# Substitutions in a minibinder against RsfS

The target is ribosomal silencing factor RsfS from Lentisphaerota.

Target sequence: MTASDLITQDPEALAHRCVEVCLEHKAVDILLFDVREKSILADFYLVCSGTSMPHIRALASGIRSAMLEEGLRPRGQDGEPDSRWIVLDYGVLMVHILDPERRGFYGLEQLWDDRKIVYRSDSAES

Starting binder sequence: GFKYNEKEKELLKKFLKILKPYYDKLDDEEKKVAKKYLEKYVKNGNAGSEKEAFDAALKELGGDEEKVKEVGRKFLRLLARVQRELFDKLKQ

Structure prediction before any mutation:
């Protein structure tokens, strides 16, 4: 069994790998939700922010590259290169990369209560 | 039920106007699923649950769980696109 097979069969490991990529690319306000008990469409939702369109693009490209190294391509995607909101759909994991202004407007994290958060980045300096 | 104030009603009208051409391009099965999720997220606010929308869509598609999940995620991606376009129009 390859590492790719293990990650594909372990949605939580896949989700945390994406968190690592977000951290490597200095994403802002990373939130990972375990929605297995409340959502039927996916197991995990990852929400993070980039501070510019190039930053958001770099985050999306980084995640796609890391997933491709594991043999995974998105089942679906939305958002053009100059978009301030990109969605990557890996089935069991849905990733939202958007700027803070749209994040507040759309209110994605308000869909689930805080008890579902299994990772939260530190938005203040450590 | 959930009630929208006047500002929210205006935003909803703009949202639905942007959504309509994308919705019209969905095939028949996709529309069945999208309709159930649209009812949950737009007409009822947060009054219903995702499970209720999923179960209703599942019944419409003859028990095909994987199809409902795939189309449901496609529709959620579509909603994000519509919301992005709405935001851009409001900035003009």
């Amino acid at each position: 069994m390859t590492a790719s097979d293990l990650i594909t069969q372990d949605p939580e490991a896949l989700a945390h790998r994406c968190v690592e990529v977000c951290l490597e690319h200095k994403a802002v306000d990373i939130l990972l939700f375990d929605v297995r008990e409340k959502s039927i469409l996916a197991d995990f939702y990852l929400v993070c922010s980039g501070t510019s369109m190039p930053h958001i693009r770099a985050l999306a490209s980084g995640i796609r590259s890391a997933m491709l190294e594991e043999g995974l391509r998105p089942r679906g995607q939305d958002g053009e290169p100059d978009s301030r909101w990109i969605v990557l759909d890996y089935g069991v994991l849905m990733v939202h990369i958007l700027d803070p202004e749209r994040r507040g407007f759309y209110g994605l994290e308000q869909l689930w209560d805080d008890r579902k958060i299994v990772y939260r980045s530190d938005s203040a300096e450590s | 039920g959930f009630k929208y104030n006047e500002k929210e009603k205006e935003l909803l009208k703009k949202f639905l106007k942007i959504l309509k051409p994308y919705y019209d391009k969905l095939d028949d099965e996709e529309k069945k699923v999208a309709k159930k999720y649209l009812e949950k997220y737009v007409k009822n606010g947060n009054a219903g649950s995702e499970k209720e929308a999923f179960d209703a869509a599942l019944k419409e598609l003859g028990g095909d769980e994987e199809k409902v999940k795939e189309v449901g995620r496609k529709f959620l991606r579509l909603l994000a696109r519509v919301q992005r376009e709405l935001f851009d129009k409001l900035k003009q």

All structures and effects on binding described here are computed predictions, not measurements.

## V68A

Val68, in the binder's fourth helix, only grazes the target's Leu41. Shortening it to alanine is predicted to diminish binding, and the starting design is kept. The mutant cannot be placed reliably on the target. So marginal a contact hardly explains this, though valine may help support the binder's own fold.

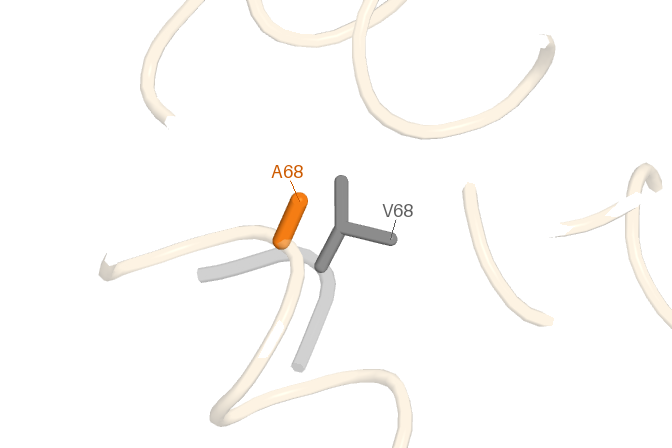
V68A, with the old side chain gray and the new one orange; target residues, blue in close-ups, are too distant to appear here. Only one of the repeated predictions is pictured each time, with dashes for its possible hydrogen bonds; the text follows the consensus of the predictions, so the two can differ.

## K17E

Lys17, in the binder's first helix, makes no lasting contact with the target. With glutamate here the modelled interface improves, and K17E is carried forward. Glu17 does not engage the target either, so the contacts leave the gain unexplained.

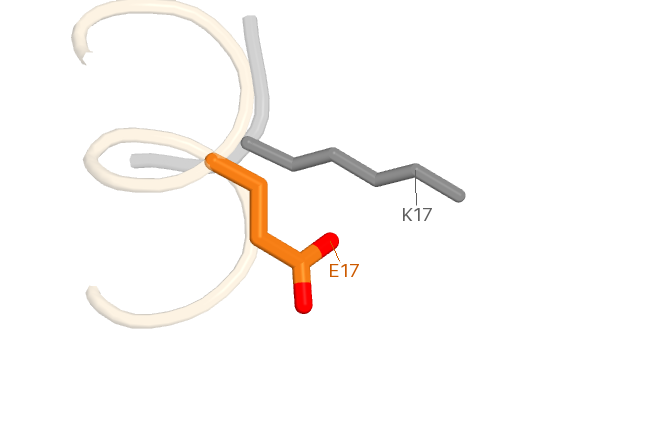
K17E, with no target residue near enough to draw.

## Q83K

The binder's Gln83, in helix 4, lies against the target's Trp85 and Tyr106, with a backbone hydrogen bond to the latter. Lysine is predicted to boost binding, and Q83K joins K17E in the best design so far. Lys83 keeps these contacts, while the binder's Lys69 now reaches the target's Leu41. Lysine's long, positively tipped chain may suit the aromatic rings and the acidic residues of the wider site.

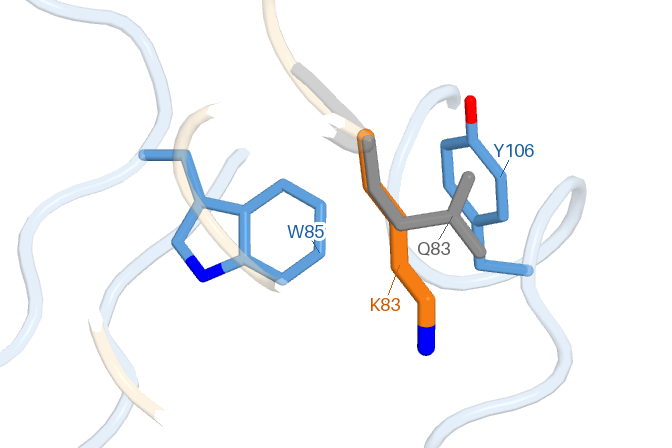
Q83K beside the target's Trp85 and Tyr106.

## F87Y

One turn along, the binder's Phe87 rests on Glu101, Arg102, Phe105 and Tyr106 in a helical part of the target. Tyrosine leaves the modelled interface about as good as before and is not adopted. Tyr87 touches all of these but Tyr106, and the salt bridge from the binder's Lys91 to the target's Glu101 disappears. The retained ring probably does most of the work.

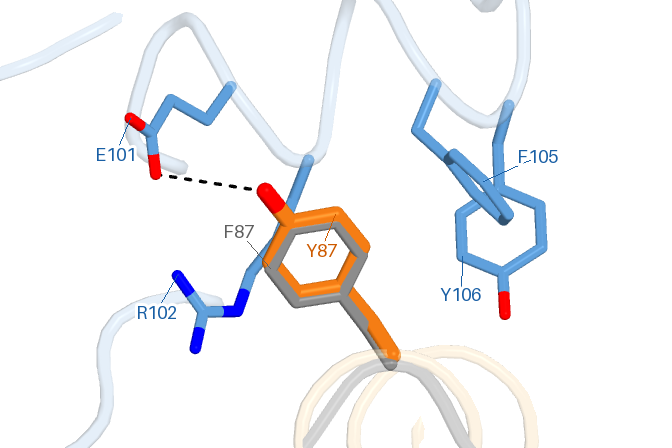
F87Y with the target's Glu101, Arg102, Phe105 and Tyr106.

## L76Q

Leu76, in the binder's helix 4, meets Leu41 in a target loop. The modelled interface improves when it becomes glutamine, so L76Q is added to the best design so far. Gln76 still leans on Leu41, and no new contact accounts for the gain. Perhaps the spot is partly exposed, favoring a side chain that can also face water.

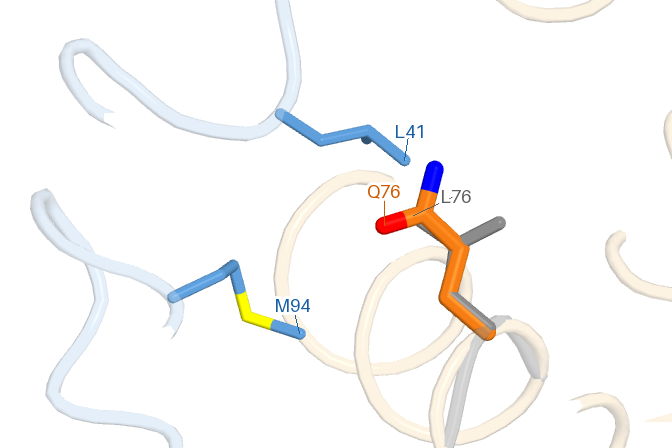
L76Q near the target's Leu41 and Met94.

## Y4F

Tyr4 sits in a binder loop and has no persistent target contact. Removing its hydroxyl has little effect on predicted binding, and tyrosine stays. Phe4 likewise remains out of the interface. A hydrogen bond appears between the binder's Arg84 and the target's Ser83, without evident benefit.

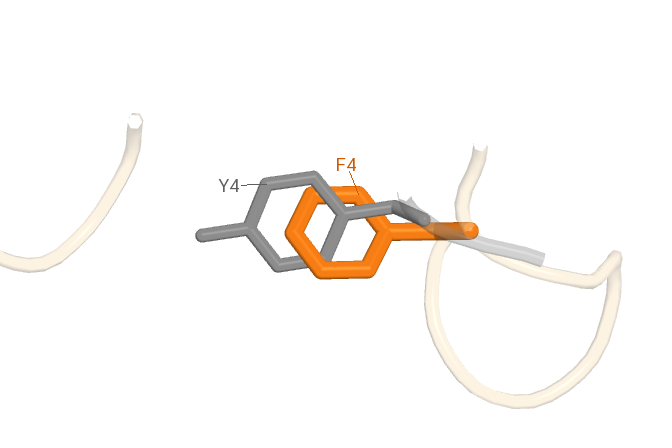
Y4F, with no target residue close enough to show.

## A80P

The binder's Ala80, within helix 4, fits against Trp85 on a target strand. With proline the modelled interface deteriorates sharply, and the substitution is dropped. No dependable binding arrangement emerges. Proline lacks a backbone amide hydrogen and probably distorts the helix that carries most of the contacts.

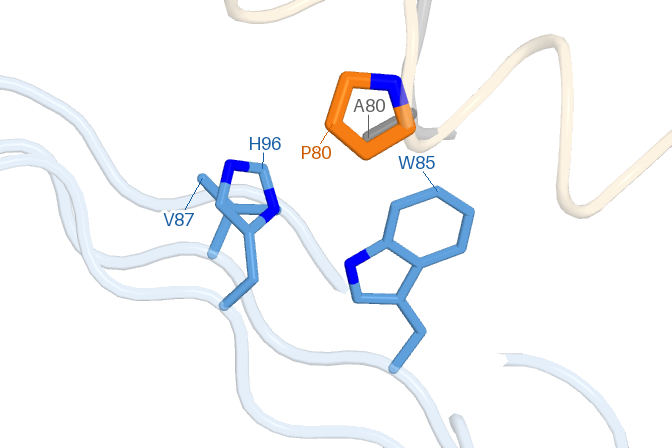
A80P with the target's Trp85, Val87 and His96.

## K91V

Near the binder's C terminus, Lys91 forms a salt bridge with the target's Glu101. Predicted binding hardly shifts with valine, so lysine is retained. Val91 has no stable target contact. Elsewhere, the binder's Arg84 gains a hydrogen bond to the target's Ser83, and the binder's Glu50 loses one to the target's Leu41 backbone. The salt bridge seems dispensable, as exposed ion pairs often are.

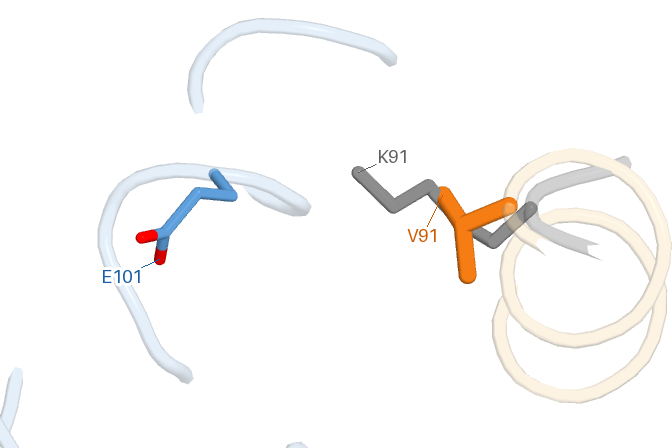
K91V and the target's Glu101.

## R81D

The binder's Arg81, in helix 4, lies against and pairs with Asp78 on a target strand. Aspartate is predicted to diminish binding greatly and is set aside. The mutant's position on the target becomes uncertain, probably because an attractive pair has turned into two repelling carboxylates.

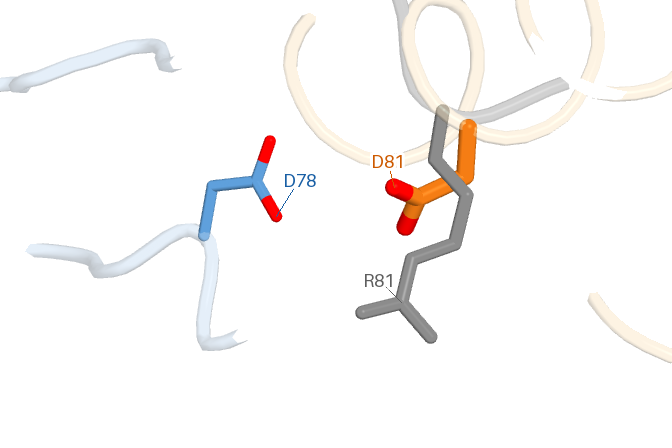
R81D and the target's Asp78.

## K83E

Glutamate now replaces the binder's Lys83, which contacts the target's Trp85 and Tyr106. The modelled interface deteriorates severely, and lysine stays. Yet Glu83 keeps both contacts and the backbone hydrogen bond. The order of preference, lysine over glutamine over glutamate, suggests that charge is what matters, with a carboxylate ill suited to aromatic faces and an acidic neighborhood.

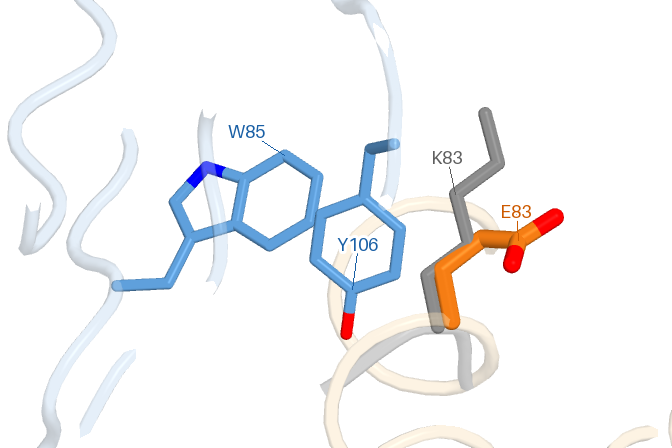
K83E beside the target's Trp85 and Tyr106.

## R73M

The binder's Arg73, in helix 4, touches the target's Leu41, Asp89, Gly91 and Met94. It hydrogen-bonds to the Leu41 backbone and forms a salt bridge with Asp89, but lies near the target's similarly charged Arg75. With methionine the modelled interface is essentially no better or worse, and arginine remains. Met73 nestles against Leu41, Ala42, Asp89 and Met94. Nonpolar contact and relief from repulsion may offset the lost polar bonds.

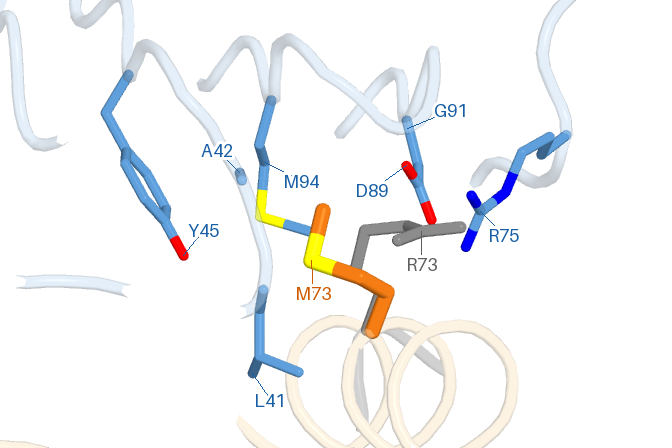
R73M among the target's Leu41, Ala42, Tyr45, Arg75, Asp89, Gly91 and Met94.

## R77F

The binder's Arg77, also in helix 4, lies across the target's strand residues Gly76, Gln77 and Val87 and makes a salt bridge with Asp89. Phenylalanine is predicted to diminish binding drastically and is not kept. The mutant finds no well-defined placement. A rigid, neutral ring cannot pair with Asp89 and may fit poorly where a flexible chain lay.

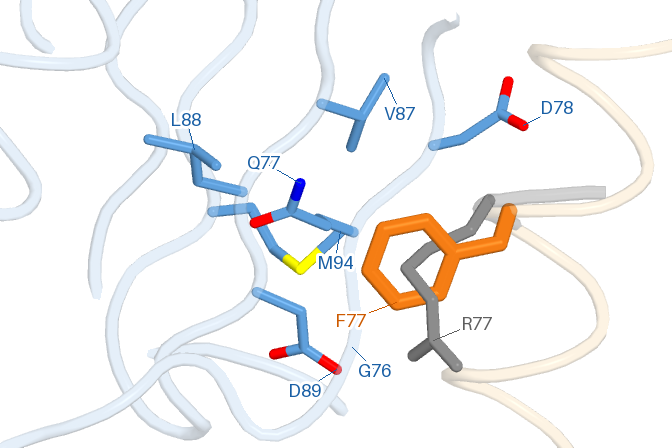
R77F near the target's Gly76, Gln77, Asp78, Val87, Asp89 and Met94.

## R77Y

Tyrosine is tried in place of the same Arg77, the partner of the target's Asp89. The modelled interface deteriorates steeply, leaving the best design so far unchanged. Again the complex is poorly defined. A hydroxyl apparently cannot make up for arginine's charge and flexibility.

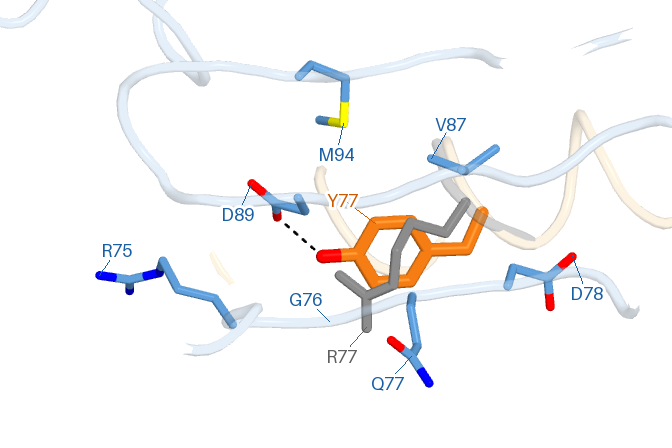
R77Y near the target's Arg75, Gly76, Gln77, Asp78, Val87, Asp89 and Met94.

## D88S

Late in helix 4, the binder's Asp88 forms a salt bridge with the target's Arg102. Serine makes little difference to predicted binding and is not carried forward. Ser88 hydrogen-bonds to the same arginine, which suggests that a neutral polar partner is enough.

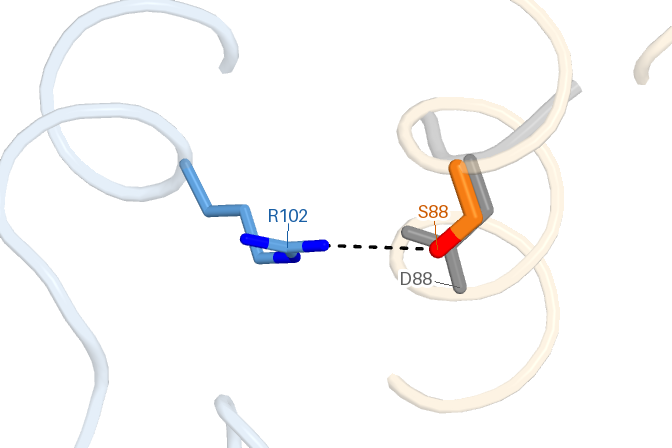
D88S and the target's Arg102.

## L90I

The binder's Leu90, near the end of helix 4, sits against the target's Phe105. The modelled interface holds steady with isoleucine, and leucine is kept. Ile90 also meets Phe105, so greasy bulk probably matters more than the position of the branch.

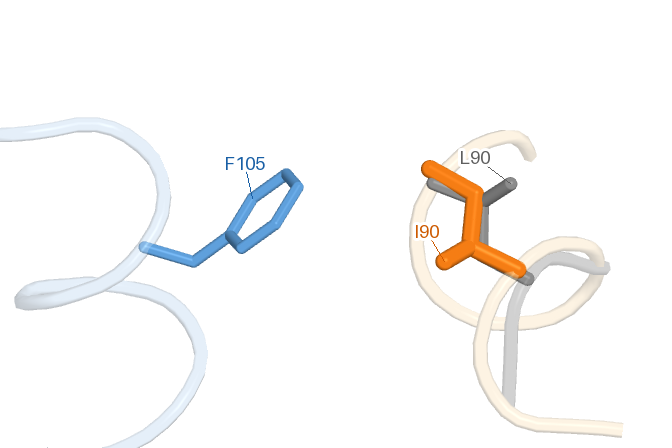
L90I and the target's Phe105.

## F87N

Asparagine replaces the binder's Phe87, which covers the target's Glu101, Arg102, Phe105 and Tyr106. Predicted binding is heavily diminished, and phenylalanine stays. The mutant has no reliable docked arrangement. Since tyrosine is tolerated, the likely cause is the loss of a broad ring that a small amide cannot replace.

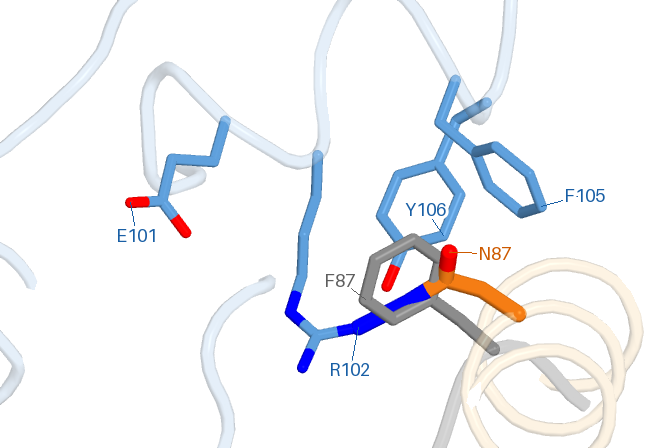
F87N with the target's Glu101, Arg102, Phe105 and Tyr106.

## The resulting design

The best design overall carries K17E, L76Q and Q83K. Its interface is modelled with confidence, and it is predicted to bind far better than the starting design.

Final binder sequence: GFKYNEKEKELLKKFLEILKPYYDKLDDEEKKVAKKYLEKYVKNGNAGSEKEAFDAALKELGGDEEKVKEVGRKFQRLLARVKRELFDKLKQ

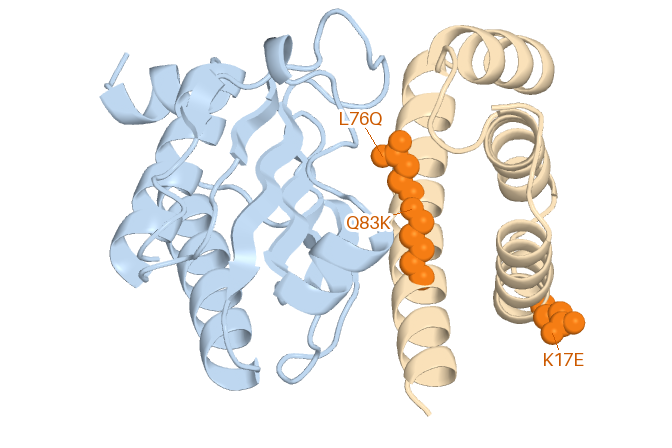
The whole final complex, with the target pale blue, the binder pale orange and the side chains that differ from the start as orange spheres.

## What RsfS wants from a binder

The predictions favor an unbroken helix 4 that presents positive charge to the target's strands. Binder positions 77 and 81 are best served by arginines facing the target's Asp89 and Asp78, and position 83 by lysine against Trp85 and Tyr106. Position 87 needs a ring, phenylalanine or tyrosine, over the patch around the target's Phe105. The binder's Arg84 also pairs with Asp78, while its Tyr37, Glu50, Lys51 and Phe54 hold the target's loop from Ser39 to Leu41, though none of these was varied.

Glutamine is favored over leucine at binder position 76 and, for reasons the contacts do not reveal, glutamate over lysine at 17. There is latitude for methionine at 73, serine at 88, isoleucine at 90 and valine at 91, each tried singly. The predictions argue against acidic residues at 81 or 83, aromatic rings at 77, proline at 80, a small polar residue at 87 and trimming Val68 to alanine.